Client: How does a small helical protein grip a surface where charged side chains lie among exposed aromatic and aliphatic ones? My target is single-stranded DNA-binding protein from Bacteroidota, and I have a 66-residue minibinder.

Target: MKTLNNTVRLIGNLGFDPEVREIAKGRKVARISVATNESYTNAAGEKVTDTQWHTVVAWGRIADQVEMMLSKGSPVMVEGRLVHRSYAGKDGVKRHITEVVLSDFKVIAFNKRDEQAEARTAA

Starting binder: DEAEELMGIIYDFVFGEAEPSERAARLIERFVERLEERGLDLTEEGARELLRENPELFREVREALQ

The two are predicted to dock like this:
């Protein structure tokens, strides 16, 4: 049974084509990088856009959908879990990674249209 | 938990610098095969369910990678 104590939703664009790897015959995992943009006005009154990059990992059958439906630049809404983990590499150095484990996604192009349509109406 | 750790091990096997032994690779393949036999997807949920039924499998994979 899933709880909602750890749920992430991101809307953005892929920075690259999905990295797809085969784990076993016919079983794939996909890794994508999603860019999110947040605009705000800083203390000096300047408009600033903050872009953050999020690693999203697609396990299981959804990895096939990611490979088939997404490519560099694709506008996407992703939903999943935030995962922080550490591991020791072969050099013995402990490393930390943060990823979103994908539960669902949708290809969206409507954010640009909705913003443009809303701005024209408001104008 | 053990399912999250197992998925991380598989992740490093596929994307990372980890140099898997032949035994570790076979255990991962067998793990995937058992998921398919149970109709479980290769996800954290699927892994958690399989490990609940087969707790020794996680230890075997972890030890093979150490």
């Amino acid at each position: 049974m899933k709880t909602l104590n750890n749920t992430v939703r991101l809307i953005g664009n892929l920075g690259f084509d999905p990295e797809v790897r085969e784990i076993a015959k016919g079983r794939k995992v996909a890794r994508i990088s999603v860019a999110t943009n947040e605009s705000y006005t800083n203390a000096a009154g300047e408009k600033v856009t903050d872009t953050q990059w999020h690693t999203v990992v697609a396990w299981g059958r959804i990895a096939d959908q990611v490979e088939m439906m997404l490519s560099k630049g694709s506008p996407v809404m992703v939903e999943g879990r935030l995962v922080h983990r550490s591991y020791a590499g072969k050099d013995g150095v402990k490393r930390h990674i943060t990823e979103v484990v994908l539960s669902d996604f949708k290809v969206i192009a409507f954010n640009k249209r909705d913003e443009q349509a809303e701005a024209r109406t408001a104008a | 938990d053990e399912a999250e750790e197992l998925m991380g091990i598989i992740y490093d096997f596929v994307f990372g610098e980890a140099e898997p032994s032949e035994r570790a690779a076979r255990l991962i393949e067998r793990f995937v095969e058992r998921l398919e036999e149970r109709g479980l997807d290769l996800t954290e949920e699927g892994a958690r369910e399989l490990l609940r039924e087969n707790p020794e499998l996680f230890r075997e994979v972890r030890e093979a990678l150490q």

Consultant: It has to cover greasy patches while leaving the charges a partner or access to water. The site is mostly strands, with W59 and Y87 among arginines such as R21, R31 and R81. All structures and outcomes here are computed, not measured. Each mutant is compared with the baseline, the best design so far.

Client: Is a binder with V to Y at position 14, E to Q at position 36 and L to Q at position 42 predicted to be stronger?

Consultant: No, weaker. In the baseline, V14 on helix 1 touches target R21, I23 and V29, E36 on helix 2 pairs with target R27, and loop residue L42 lies against target I23 and W59. The mutant cannot be placed reliably. Crowding, lost charge or lost hydrophobic contact could each contribute.

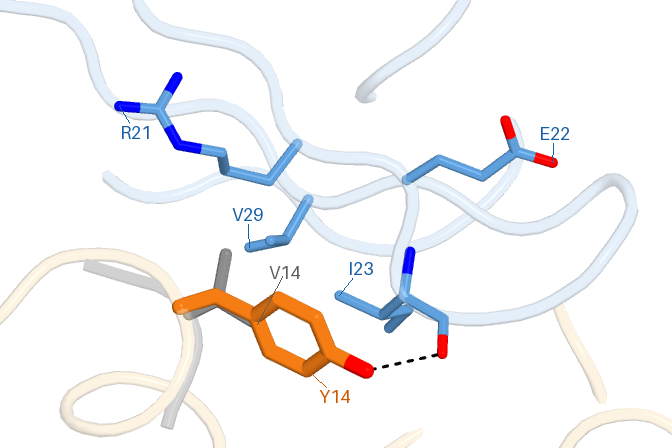
V to Y at position 14 near target R21, I23 and V29, with the old side chain gray, the new orange and target residues blue. Here and below, any dashes link polar atoms that lie close in one sampled model; the text counts only contacts that most of the models share.

Client: Suppose I introduce F to N at position 15, E to S at position 36 and E to D at position 45. What happens?

Consultant: Predicted binding falls sharply. Binder F15, on helix 1, normally covers target R21, V29 and R31, a surface a small amide would probably fill poorly. Serine cannot keep the salt bridge to target R27, while binder E45 on helix 3 has no lasting contact to lose. With no dependable pose, the cause stays open.

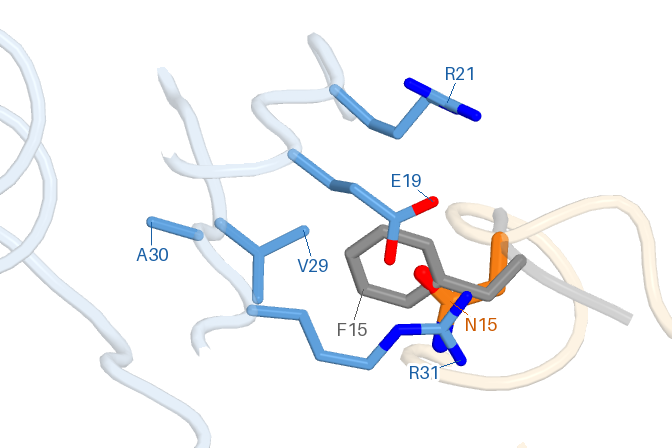
F to N at position 15, overlaid on the earlier pose near target R21, V29 and R31.

Client: How does V to A at position 14 change predicted affinity?

Consultant: It probably raises it. Alanine gives up valine's contacts with target I23 and V29, but still touches R21 and gains a backbone hydrogen bond to it. Binder D12 also leaves target Y87. I infer that a smaller side chain lets the helix settle more favorably against R21. A14 joins the baseline.

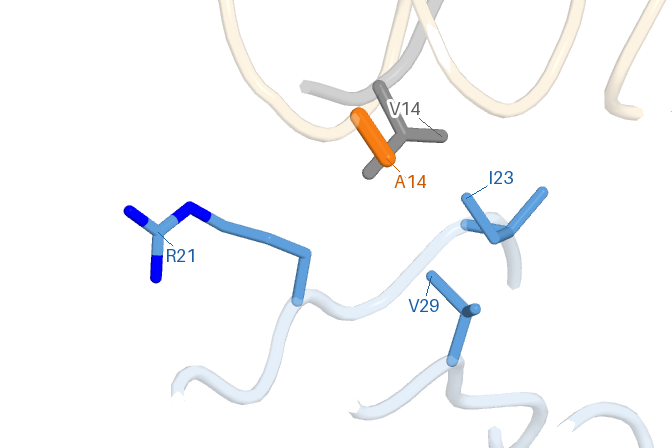
V to A at position 14 beside target R21, I23 and V29.

Client: True or false: D to E at position 41 gives weaker predicted binding.

Consultant: True. The binder's loop aspartate touches target G60 and R61 and hydrogen bonds to the R61 backbone, whereas glutamate finds no regular partner. Binder Y11 also loses target E99 and L42 loses target I23, though D12 regains Y87. The charge is unchanged, so side-chain length seems to matter.

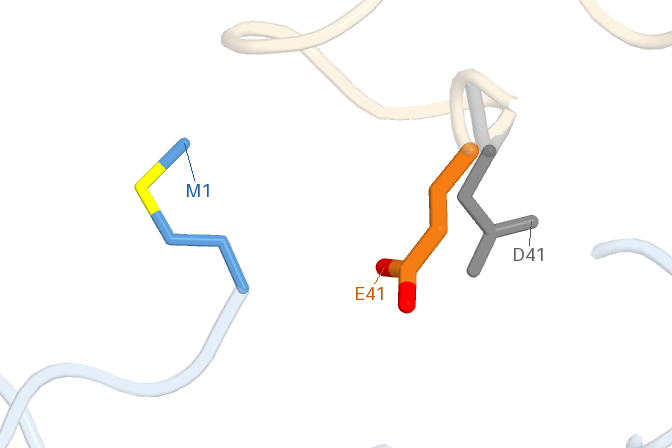
D to E at position 41, with the old binder overlaid on the new pose and target M1 drawn.

Client: Is L to R at position 42 predicted to beat the baseline?

Consultant: No, it is far weaker. Leucine rests on target I23 and W59 while its backbone hydrogen bonds to G60. The arginine mutant has no trustworthy pose. Plausibly, a long cation suits this hydrophobic spot poorly, especially with target R27 and R61 nearby.

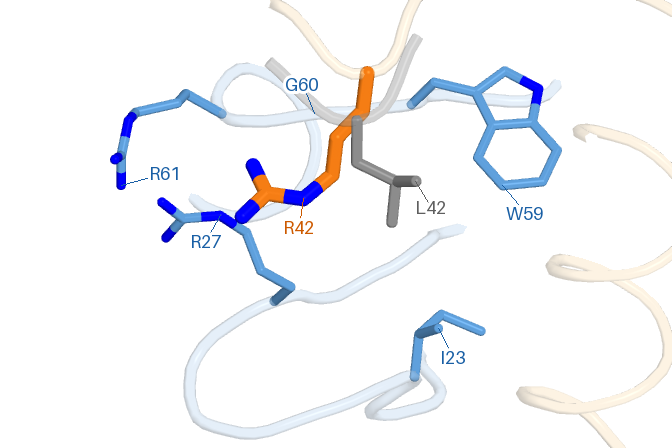
L to R at position 42, overlaid on the earlier pose near target I23, R27, W59, G60 and R61.

Client: What happens if I introduce E to Y at position 17?

Consultant: Binding is predicted to increase. The glutamate, in the loop after helix 1, makes no persistent contact. Tyrosine hydrogen bonds to target R31 and lies against Y87, so its polar tip and aromatic ring both appear useful. Y17 is carried forward.

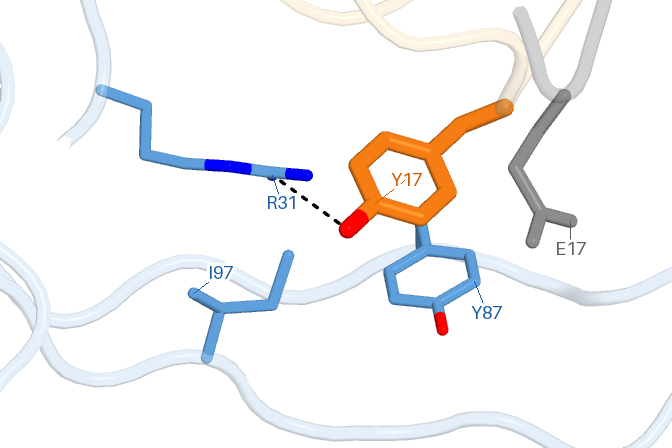
E to Y at position 17 near target R31, Y87 and I97.

Client: How do E to R at position 4 and D to L at position 12 change predicted affinity?

Consultant: They probably leave it unchanged. Both are on helix 1. Binder E4 has no stable contact in this baseline; arginine makes a backbone hydrogen bond with target R85 but approaches the like charge of R81. Leucine trades aspartate's salt bridge with R85 for contact with target Y87, and binder Y11 loses some contact with target E99. Gains and losses may cancel, and the baseline stays.

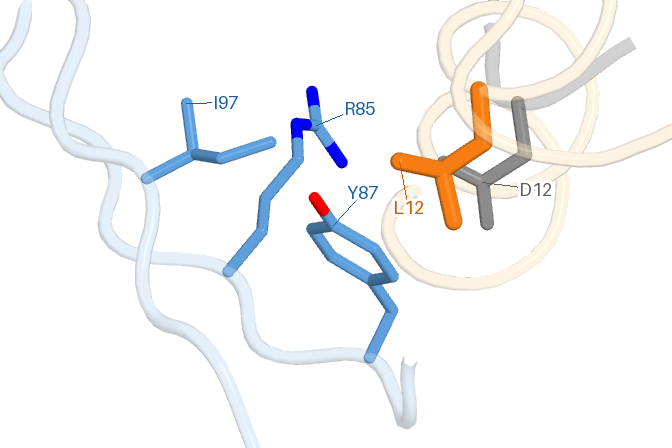
D to L at position 12 near target R85, Y87 and I97.

Client: True or false: D to E at position 12 weakens predicted binding.

Consultant: False; it is roughly equal. Glutamate also drops the salt bridge with target R85 and touches Y87 instead. That bridge looks dispensable, perhaps because the new contact compensates. D12 stays for now.

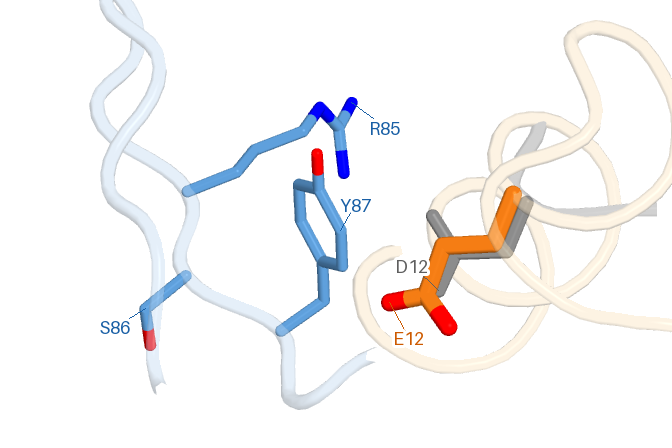
D to E at position 12 near target R85, S86 and Y87.

Client: Is a mutant with E to R at position 4, D to L at position 12 and A to I at position 18 predicted to be stronger?

Consultant: Yes, stronger. In the binder's loop, isoleucine reaches target Y87 where alanine had no consistent contact. L12 again swaps the R85 bridge for Y87, and R4 leans on target R81 despite their like charges. Binder Y11 loses target E99, and D41 loses some contact with R61. The first two substitutions were neutral as a pair, so I18 makes the difference in this setting, probably by covering more of the ring. All three enter the baseline.

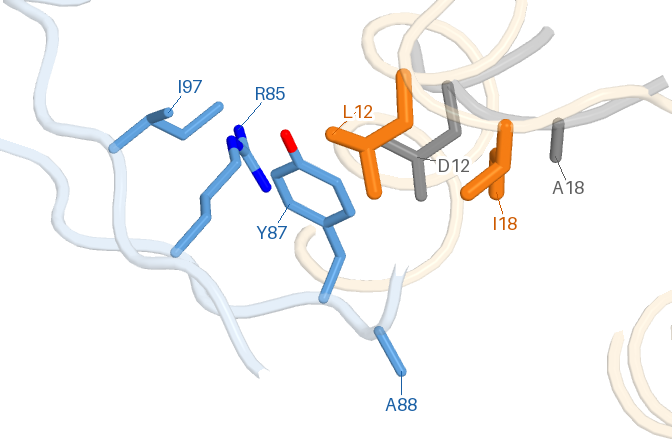
D to L at position 12 and A to I at position 18 near target R85, Y87, A88 and I97.

Client: Suppose I introduce Y to P at position 11 and E to D at position 36?

Consultant: Predicted binding drops steeply. Binder Y11 hydrogen bonds to target R31 and contacts V57, W59 and I97. Proline keeps V57 and W59 and adds V29, but loses R31 and I97, and it may distort helix 1. Binder I10 also leaves W59. D36 forms a salt bridge with target R27, which E36 now only grazes, but that and scattered other gains are not enough.

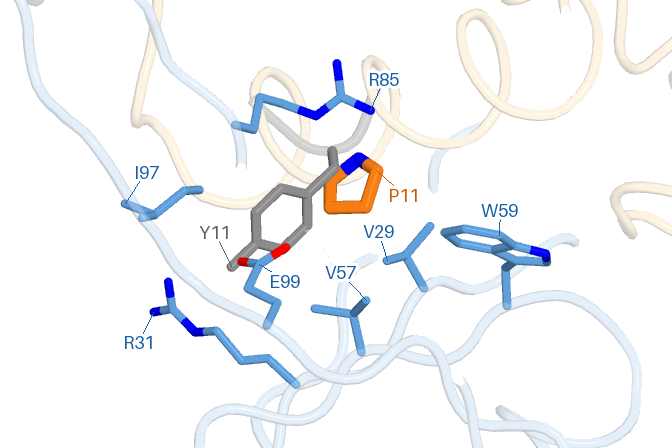
Y to P at position 11 near target V29, R31, V57, W59 and I97.

Client: How do R to Q at position 4, F to W at position 15 and E to D at position 44 change predicted affinity?

Consultant: They probably lower it greatly. Glutamine only brushes target R81 and R85. Tryptophan keeps phenylalanine's contacts with target E19, R21, V29 and R31 and adds A30. On helix 3, aspartate loses glutamate's salt bridge to R81, perhaps for lack of reach. Letting go of R81 is a possible explanation, but no substitution is isolated.

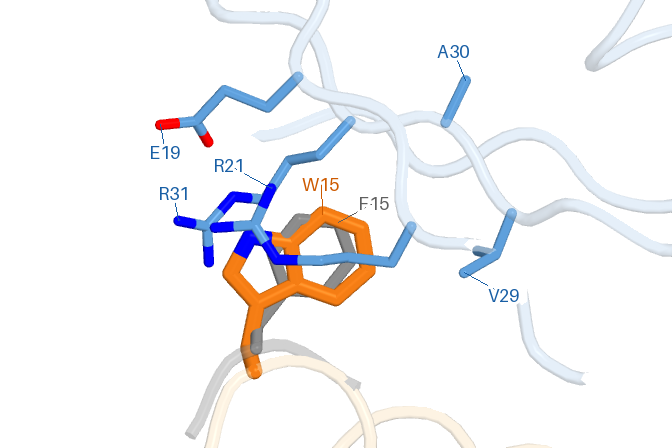
F to W at position 15 near target E19, R21, V29, A30 and R31.

Client: True or false: Y to E at position 17 loosens predicted binding.

Consultant: True. Glutamate touches and hydrogen bonds to target Y87, but loses tyrosine's hydrogen bond to R31 and its contact with I97. This reversal supports the idea that the ring spans the patch better than an acid does.

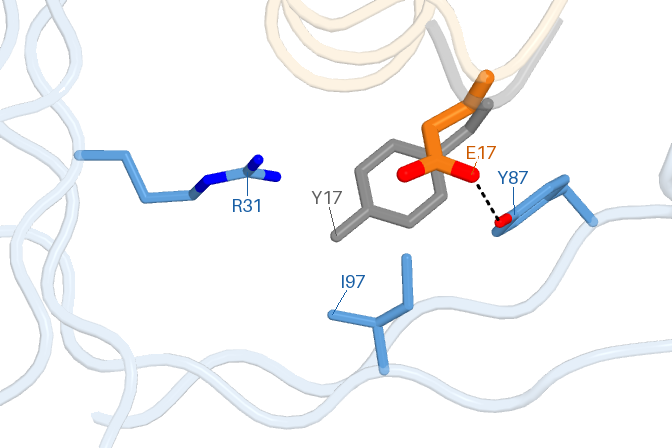
Y to E at position 17 near target R31, Y87 and I97.

Client: Are M to V at position 7 and Y to W at position 11 predicted to give a stronger binder?

Consultant: No, a far weaker one. Valine on helix 1 still touches target W59, as methionine does. Tryptophan keeps V57, W59 and I97 but exchanges the hydrogen bond to target R31 for one to E99. Despite new contacts around binder positions 15 to 17, D41 and L42 lose their hydrogen bonds to the backbone of target R61 and G60. The larger ring may shift the binder, though valine could contribute too.

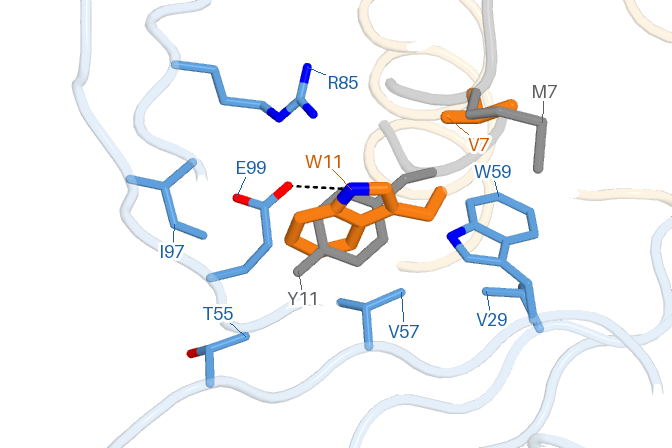
M to V at position 7 and Y to W at position 11 near target V57, W59, I97 and E99.

Client: What happens if I introduce E to P at position 33?

Consultant: Predicted binding decreases sharply. Neither residue holds on to the target, so contacts do not explain it. The position is in the binder's helix 2, which proline, lacking a backbone NH, may disrupt.

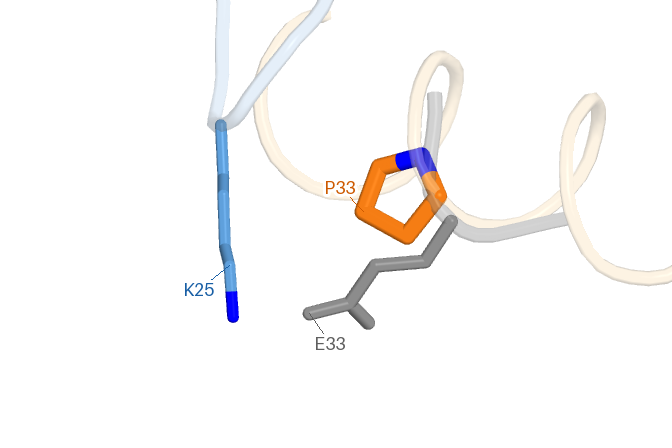
E to P at position 33 with target K25.

Client: How do E to A at position 36 and D to N at position 41 change predicted affinity?

Consultant: They probably lower it a great deal. Binder E36 only skims target K25 and R27, but D41 in this baseline forms a salt bridge with R27, touches G60 and hydrogen bonds to the R61 backbone. The mutant's placement is uncertain. Removing both acids beside a basic patch may be the trouble.

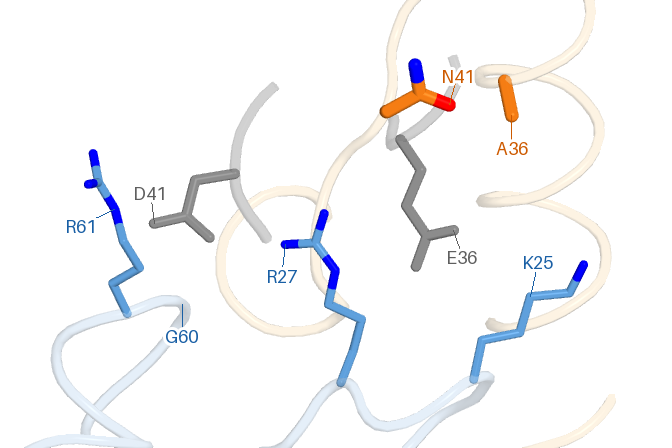
E to A at position 36 and D to N at position 41, overlaid on the earlier pose near target K25, R27, G60 and R61.

Client: True or false: M to A at position 7 with E to R at position 44 weakens predicted binding.

Consultant: True, and by a lot. Alanine loses methionine's contact with target W59, and arginine loses the salt bridge to R81, which it would tend to repel. Binder I10, Y11 and D41 also lose interactions with target I23, R31 and R61, respectively. Either substitution could be responsible.

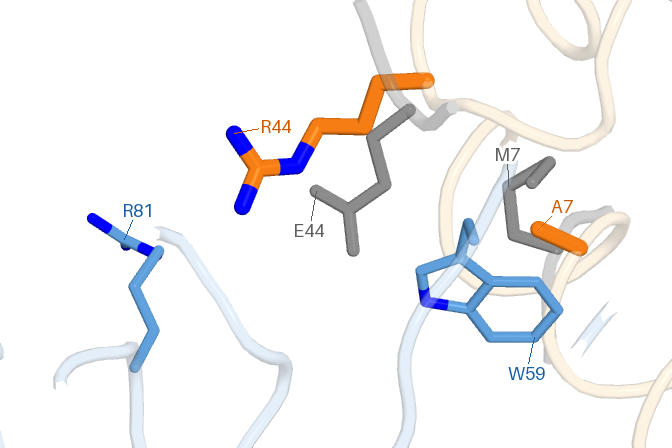
M to A at position 7 and E to R at position 44 near target W59 and R81.

Client: On the present baseline, is L to R at position 42 predicted to be stronger?

Consultant: No, far weaker again. Arginine touches target R27, W59 and G60, but loses leucine's contact with I23 and the backbone hydrogen bond to G60. Binder D41 loses target R27 and G60, and A14 loses contact with R21, although Y11 regains E99. The loop seems to need leucine's compact, uncharged shape.

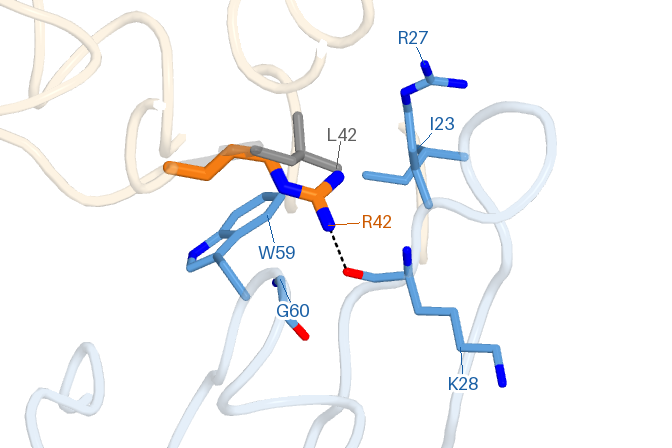
L to R at position 42 near target I23, R27, W59 and G60.

Client: Suppose I introduce T to D at position 43 and L to V at position 50?

Consultant: Predicted binding increases. Loop residue T43 rests against target W59, while aspartate hardly reaches it. Position 50, on helix 3, stays out of the interface, and binder D41 loses its salt bridge with target R27. These contacts do not explain the gain. Aspartate might cap helix 3 or suit the basic surface, or valine might adjust the fold. Both are kept.

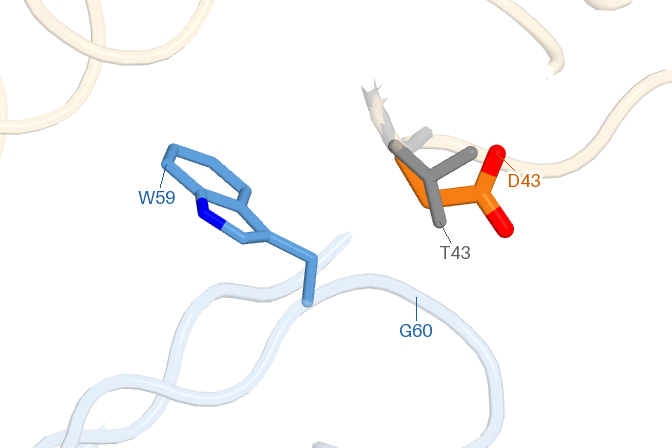
T to D at position 43 near target W59 and G60.

Client: Which design is best overall?

Consultant: That one, with R4, L12, A14, Y17, I18, D43 and V50. It is predicted to bind far better than the start, with a confidently modelled interface.

Final binder: DEARELMGIIYLFAFGYIEPSERAARLIERFVERLEERGLDLDEEGAREVLRENPELFREVREALQ

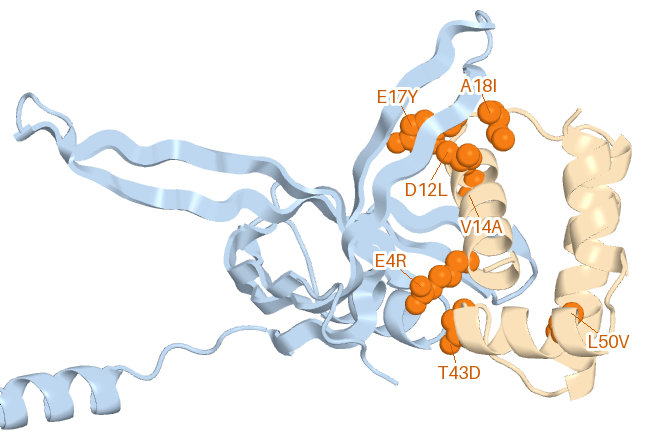
The final complex, with the target pale blue, the binder pale orange and side chains that differ from the start as orange spheres.

Client: What does this target want from a binder?

Consultant: The predictions favor hydrophobic cover for target W59 and I23, supplied by binder M7, I10 and L42, with Y11 spanning W59, V57 and R31. Beside target R21, they favor a small alanine at position 14 and retain the ring of F15. At target Y87, they favor tyrosine at 17, which also hydrogen bonds to R31, and a branched hydrophobe at 18, while position 12 is tolerant.

They also favor a short aspartate at 41 against the backbone of target R61, and retain glutamate at 44 opposite R81. The evidence for positions 7, 11, 15 and 44 is less direct, since they change only in combinations. The predictions argue against arginine at 42, a longer acid at 41, glutamate at 17 and proline within the helices.